User: The target is a DUF6876 domain-containing protein from an unclassified Microcoleus.

Target sequence: MKTKEELLELLPGFGGSETLYTHRLIQTTLELTEGVMFLVREAECTWLIDAIASYQPDIKKSGNEMLKGFQIWELTRQQECEFLLICKEDSETPPAYSQEIEFSDFPLDEIKLWLCNTTLLLPSEY

Starting minibinder: MPENLRLVALRLEFTRTDPETGEERRAVVTVYGWVDDDDDATRRRFSDAVQLALALMRQYLAQ

Folding the sequences together gives this model.
């Protein structure tokens, strides 16, 4: 697992992606960019991708057309090993979904991921 | 085996109401793991299992 400092140094280098990697959770398939795949491998955080994927059927059934096309997912450290995962329509709206993570050794204090249709990417890769 | 290793059980209950039909569906899962609170590897392993179970239940109930 890479450290917080190593990730903060390396993640900004992902400015776009030529390869998409398929990730499936039962009825949901997401495409992961190179930057997201790097994050998953180096922070050992497949659980984060699974959590995001798990909300997609509810979002699809919700009738929220904005969220179907674009979702902001933010993971933020609350305490030493406790995190909060939220889904927002944009930076100024209240969370549409949230999930408390009682324990994770995720190395960063925060990470933001965008889901554009079915493609999960780092904001720097947009 | 570390002397602080203990068996933990977490019971997860989910209820979902279909917004179009009003149908309620419920699922209950218990996740077990051997955890040493001073060993992040055992805590991560259990947490990963819990997160996967939550994700699977959410998908199952939303089908």
């Amino acid at each position: 697992m890479k450290t917080k400092e190593e990730l903060l140094e390396l993640l900004p280098g992902f400015g776009g992606s030529e390869t998409l990697y398929t990730h499936r959770l039962i009825q949901t398939t997401l495409e992961l960019t190179e930057g997201v795949m790097f994050l998953v491998r180096e922070a050992e955080c497949t659980w984060l991708i699974d959590a995001i994927a798990s909300y997609q059927p509810d979002i699809k059934k919700s009738g929220n057309e904005m969220l179907k096309g674009f979702q902001i997912w933010e993971l933020t450290r609350q305490q030493e090993c406790e995190f909060l995962l939220i889904c927002k329509e944009d930076s100024e709206t209240p969370p549409a979904y949230s999930q408390e993570i009682e324990f994770s050794d995720f190395p960063l204090d925060e990470i933001k991921l965008w889901l554009c249709n079915t493609t999960l990417l780092l904001p720097s890769e947009y | 085996m570390p002397e602080n290793l203990r068996l933990v059980a977490l019971r997860l209950e989910f209820t979902r109401t279909d917004p179009e039909t009003g149908e309620e569906r419920r699922a209950v899962v218990t996740v077990y793991g051997w955890v040493d609170d001073d060993d992040d590897a055992t805590r991560r392993r259990f947490s990963d299992a819990v997160q996967l179970a939550l994700a699977l239940m959410r998908q199952y109930l939303a089908q």

Model: The structures and binding changes discussed here are computed predictions, not experimental observations.

User: The binder's helix residue R58 lies against target S54 and Y55 and hydrogen-bonds to both. What's the predicted binding outcome of R58E?

Model: A large reduction from the starting design, with no reliable bound structure. Glutamate is shorter and oppositely charged, so it probably cannot replace arginine's hydrogen bonds and may be repelled by the target's nearby D58.

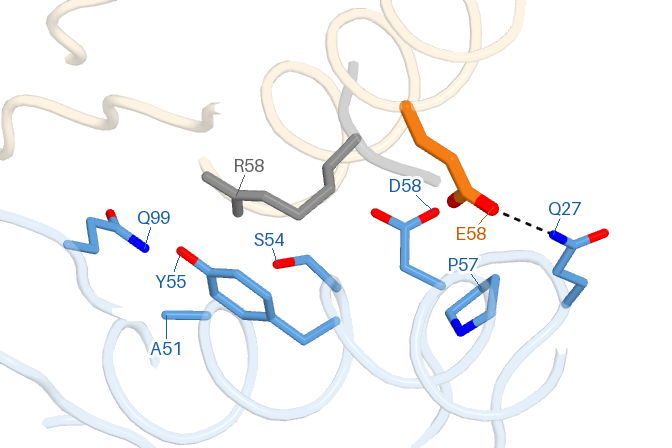
R58E is shown with the old side chain gray, the new one orange, and target residues including S54, Y55 and D58 blue. Each close-up shows one of several predicted models, with close polar atoms joined by dashes; a bond that most other predictions lack is treated as absent in the text.

User: In the binder's helix, R43 rests on target F103, and A62 makes a backbone hydrogen bond to target K61. Does R43F+A62N hold onto the target as well as before?

Model: No, it is predicted to hold on far less well. Its placement on the target is uncertain, so the contacts offer no explanation, and either mutation or both could be responsible.

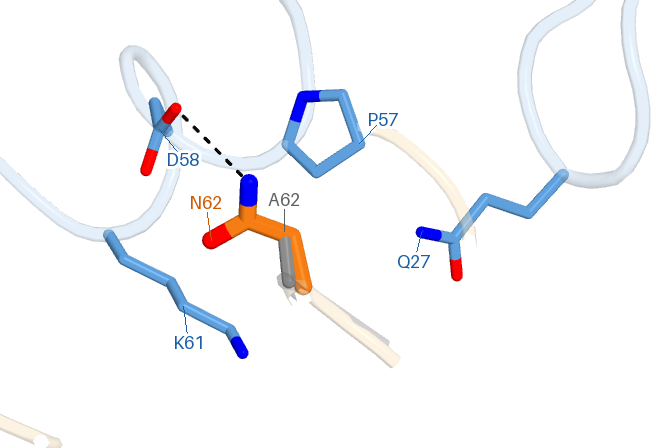
A62N is shown near target Q27, P57, D58 and K61.

User: True or false: R58W, replacing the arginine that bonds to target S54 and Y55, makes a weaker binder.

Model: True, predicted binding is far weaker, and no convincing complex emerges. Tryptophan offers plenty of surface, but its rigid ring probably cannot reproduce the reach and hydrogen bonding of a flexible arginine.

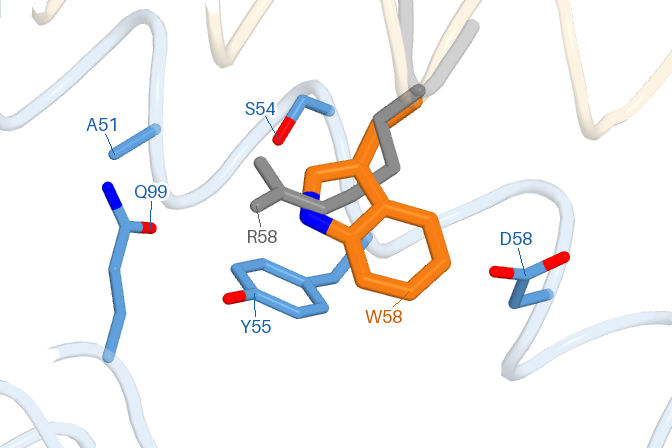
R58W is overlaid on the earlier pose beside target S54 and Y55.

User: Does R58L undermine what the starting design does well with that arginine against target S54 and Y55?

Model: Yes, computed binding falls sharply, leaving the bound arrangement unclear. Leucine has neither a charge nor side-chain hydrogen bonds to offer, which suggests that nonpolar contact alone is not enough here.

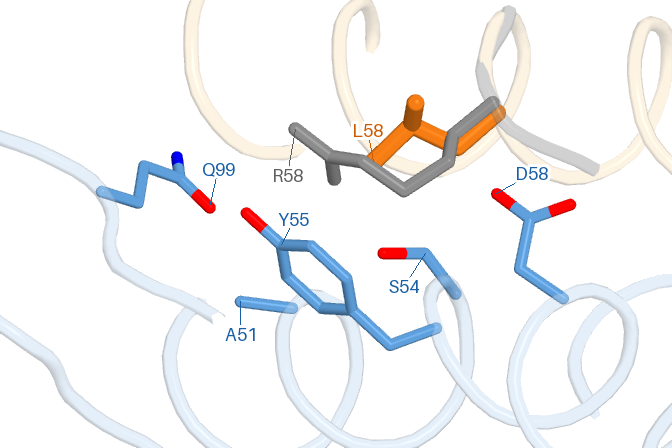
R58L is overlaid on the earlier pose near target S54, Y55 and D58.

User: A55, a helical turn earlier in the binder, sits against target D50. What's the binding outcome of A55M?

Model: A large predicted reduction, without a dependable pose. Alanine's methyl group may be all that fits where the two helices meet, in which case methionine would push them apart.

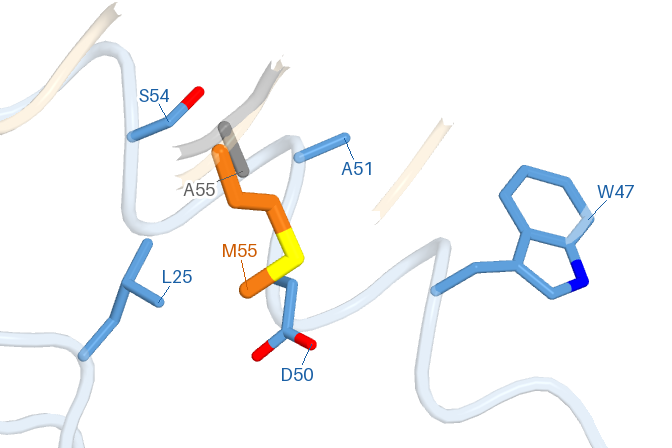
A55M is placed in the earlier pose near target D50, A51 and S54.

User: With A55Y replacing that same alanine against target D50, does the binder hold on as well as before?

Model: No, its modelled hold is much poorer, and it has no clear position on the target. A bulky aromatic ring probably meets the same shortage of room.

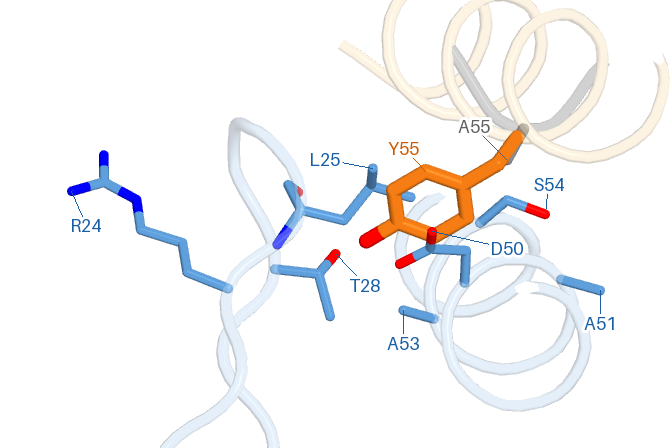
A55Y is placed in the earlier pose near target L25, D50 and S54.

User: True or false: A55T+R58N, changing the binder residues that touch target D50, S54 and Y55, weakens binding.

Model: True, it is predicted to be far weaker, with no trustworthy structure to inspect. Threonine adds a branch close to the backbone, and asparagine lacks arginine's length and charge. Either could hurt, and this variant cannot separate them.

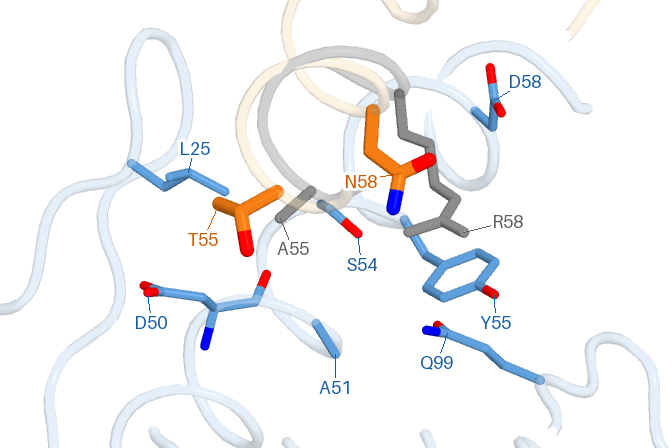
A55T+R58N is overlaid on the earlier pose beside target D50, S54 and Y55.

User: The binder's helix residue Q51 leans on target W47 and hydrogen-bonds to target Q99. Does Q51D undermine the design?

Model: Yes, severely in the prediction, which settles on no reliable complex. Aspartate may be too short to reach those partners, and it brings a negative charge toward a surface that already carries target D50.

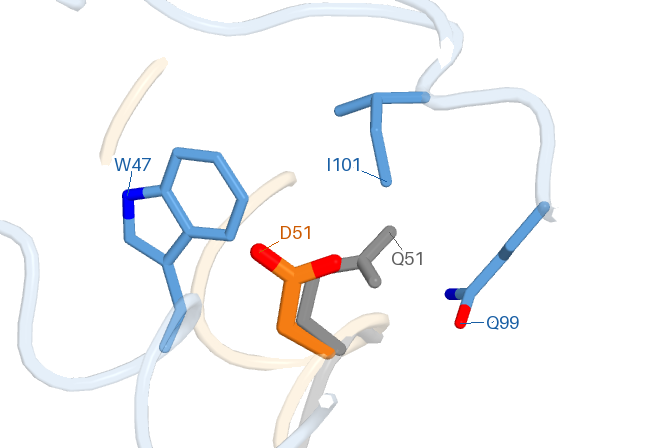
Q51D is set in the earlier pose beside target W47, Q99 and I101.

User: Binder R58 bonds to target S54 and Y55, while the terminal Q63 only grazes target Q27 and K61. What's the outcome of R58V+Q63E?

Model: A large drop in predicted binding, with the interface unresolved. The two mutations are not tested apart, but losing arginine is the likelier cause, given the other replacements at 58. The start remains the best design so far.

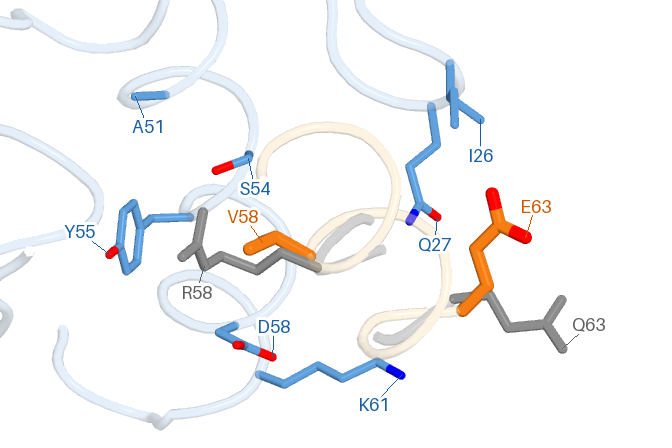
R58V+Q63E is set in the earlier pose near target Q27, S54, Y55 and K61.

User: The binder's helix residue Q59 nestles among target L25, I26, Q27, S54 and P57, and its side chain hydrogen-bonds to Q27, T28 and the backbone of A53. Does Q59L hold on as well as before?

Model: Yes, and it is predicted to hold on far better. Leucine gives up those side-chain hydrogen bonds but keeps the same packing partners and a backbone hydrogen bond to target Q27. Target K61 gains a salt bridge with binder D18 and loses its bond to binder A62.

This partly nonpolar pocket probably suits leucine because burying a polar amide means stripping away water, a cost its hydrogen bonds may not repay. Q59L is carried forward.

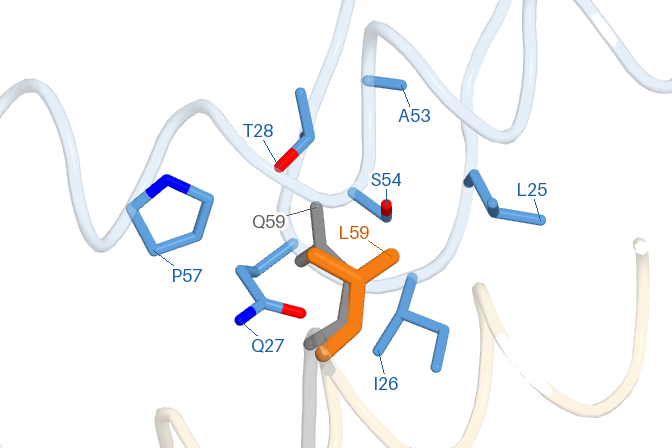
Q59L is shown among target L25, I26, Q27, S54 and P57.

User: R16, on the binder's first strand, forms a salt bridge with target D58 but also lies near the positive target K61. True or false: R16S weakens the Q59L design.

Model: True, predicted binding is weaker. Serine makes no lasting target contact, and binder D18 loses its salt bridge to K61, although binder A62 regains its backbone bond. Arginine's attraction to D58 seems to outweigh any repulsion from K61, and R16 stays.

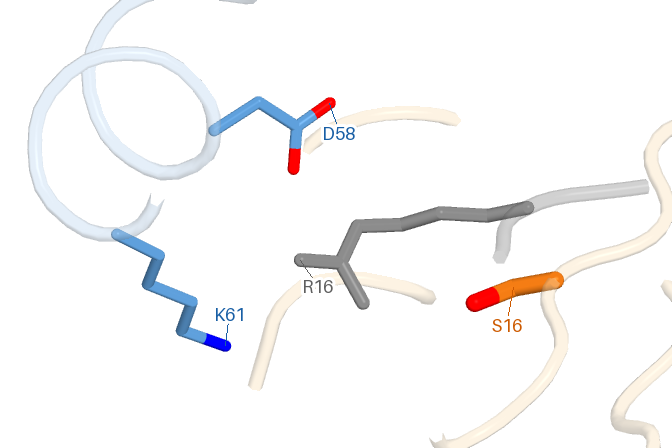
R16S is shown with target D58 and K61.

User: D40, early in the binder's helix, has no persistent contact with the target. Does D40I undermine the best design so far?

Model: No, it builds on it, with better computed binding. Isoleucine settles against target F103 and D105. The gain plausibly comes from covering the aromatic ring, removing a negative charge near D105, or both. D40I is kept alongside Q59L.

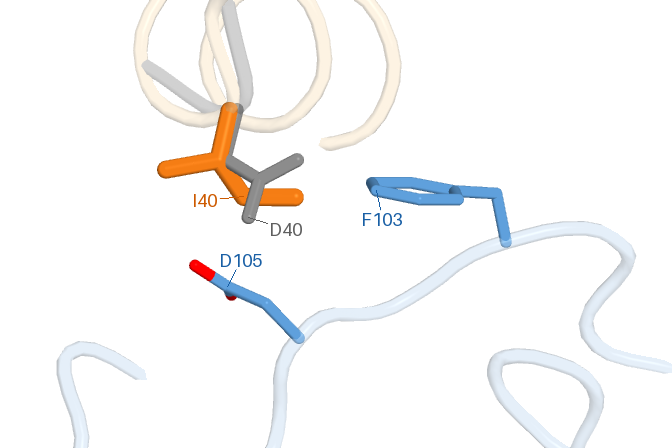
D40I is shown beside target F103 and D105.

User: In this Q59L+D40I design, binder A55 still touches target D50. What's the binding outcome of A55L?

Model: A large predicted reduction, and the binder can no longer be placed reliably. Leucine is comfortable in helices, so crowding is a likelier cause than damage to the helix itself.

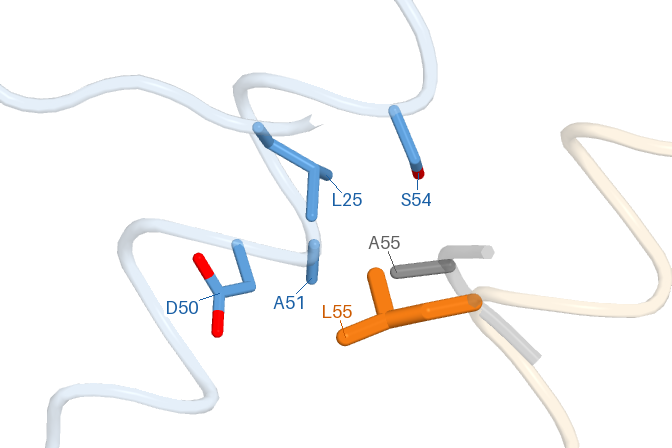
A55L is shown near target L25, D50, A51 and S54.

User: A62, at the end of the binder's helix, now rests on target P57. Does the A62L variant hold on as well as before?

Model: No, its predicted grip is much weaker. Leucine lies against target D58 instead and makes a backbone hydrogen bond to target K61, while the salt bridges from binder R16 and D18 to those two residues disappear. The larger side chain may be intruding on this charged patch, and A62 stays.

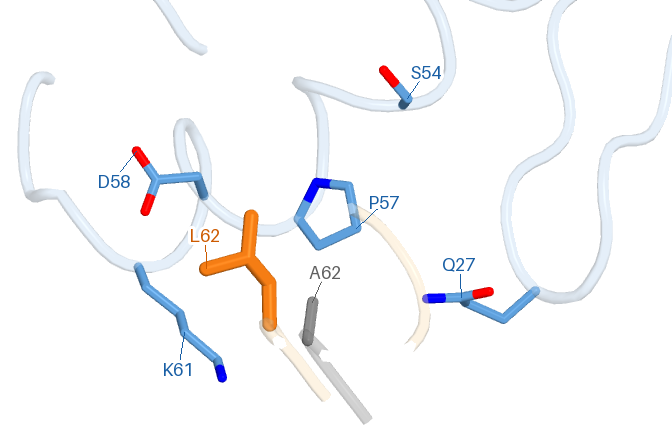
A62L is shown beside target P57, D58 and K61.

User: True or false: A55V, putting valine in place of the alanine against target D50, makes a weaker binder.

Model: True, it is far weaker in the prediction. Valine touches target L25 and S54 as well as D50, and binder R58 and A62 gain hydrogen bonds to target Q99 and K61. However, binder Q51 comes away from target W47, binder I40 from target D105, and binder D18 loses its salt bridge. Even a little extra bulk seems to shift the helix, so added local contact need not mean a better interface.

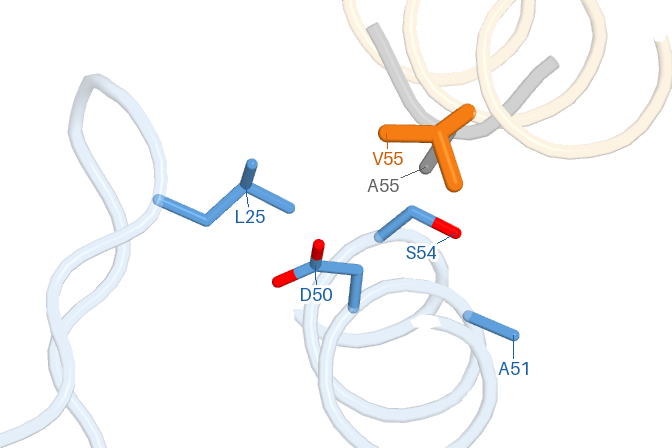
A55V is shown among target L25, D50, A51 and S54.

User: Neither M1 at the binder's tip nor L10 on its first strand steadily touches the target. Does M1Q+L10K undermine the best design so far?

Model: No, predicted binding improves. Q1 remains out of steady contact, while K10 forms a salt bridge with target E102. That pairing might help, as might replacing nonpolar side chains with polar ones, but neither mutation can be credited alone. Both are carried forward.

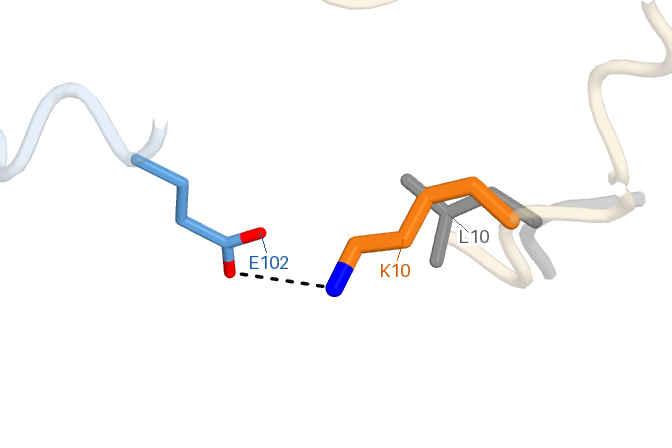
L10K is shown with target E102.

User: The binder's helix residue I40 lies against target F103 and D105. What's the binding outcome of I40M?

Model: No meaningful shift is predicted. Methionine touches the same two residues, suggesting that nonpolar character matters more here than exact shape. I40 is retained.

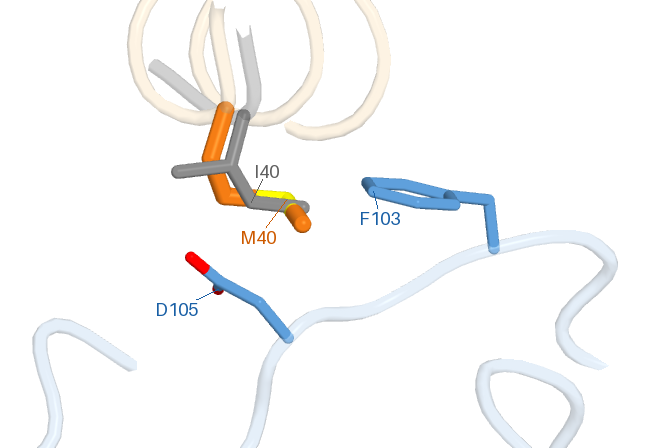
I40M is shown next to target F103 and D105.

User: L52, in the binder's helix, only brushes target L25 and D50. Does the L52F variant hold on as well as before?

Model: Yes, it is expected to hold on about as well. Phenylalanine makes firmer contact with L25, while binder P19, E20 and R44 lose their packing against target D58, K61 and M1, respectively. These changes may cancel out or simply matter little, and L52 stays.

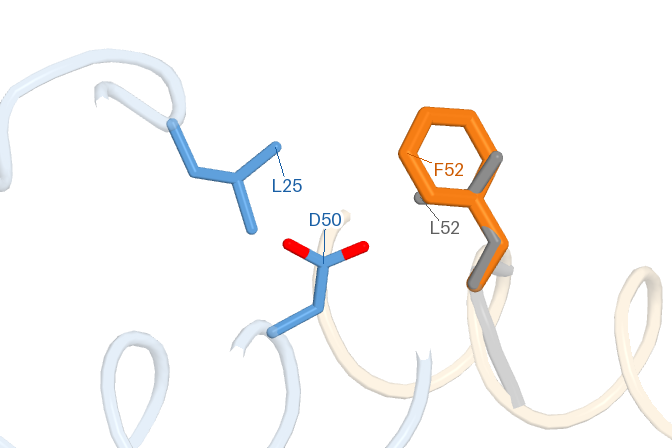
L52F is shown near target L25 and D50.

User: True or false: K10H, replacing the strand lysine that pairs with target E102, makes a weaker binder.

Model: False; its computed binding barely shifts. Histidine scarcely reaches E102, so the salt bridge appears dispensable. The gain from M1Q+L10K may therefore owe more to removing leucine or to the change at position 1, which the contacts cannot settle. K10 is retained.

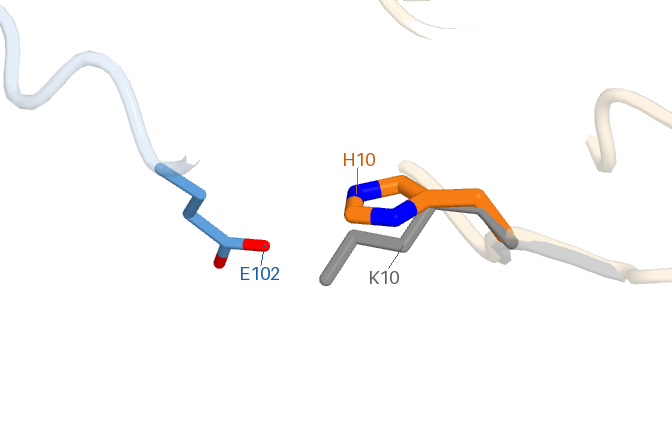
K10H is shown beside target E102.

User: Which design comes out best overall?

Model: The one carrying M1Q+L10K+D40I+Q59L, which has a confidently modelled interface and is predicted to bind far better than the start.

Its sequence: QPENLRLVAKRLEFTRTDPETGEERRAVVTVYGWVDDDDIATRRRFSDAVQLALALMRLYLAQ

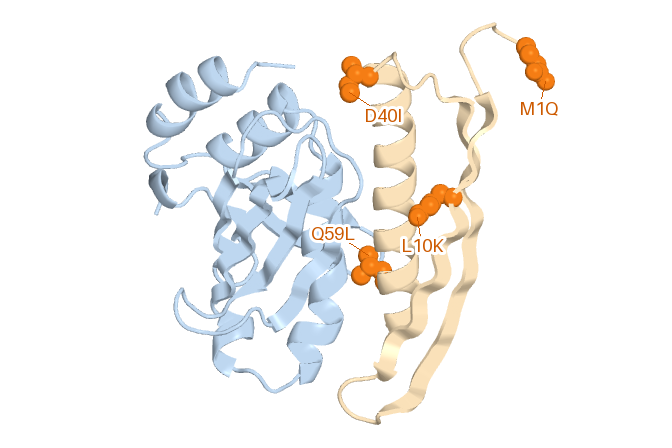
The whole complex shows the target in pale blue and the binder in pale orange, with side chains that differ from the start as orange spheres.

User: What does this target want from a binder?

Model: The predictions favor a closely fitting helix with a nonpolar side chain near each end. Leucine at binder position 59, among target L25, I26 and P57, gives the largest gain. At position 40, isoleucine or methionine against target F103 is preferred to aspartate.

Between them, the predictions favor Q51 reaching target W47 and Q99, a small A55 against target D50, and a long, hydrogen-bonding R58 at target S54 and Y55. Binder R43 and S47 also meet target F103, R44 pairs with target E44 and D105, and L56 covers target L25 and I26, though no variant tests these individually.

Beside the helix, the favored arrangement keeps binder R16 and D18 paired with target D58 and K61, with alanine nearby at 62. There is more freedom at binder position 10, which takes lysine or histidine, and at 52, which takes leucine or phenylalanine.

For predicted binding, the changes to avoid are enlarging A55, replacing R58, putting aspartate at 51, shortening R16 to serine, and crowding position 62 with leucine.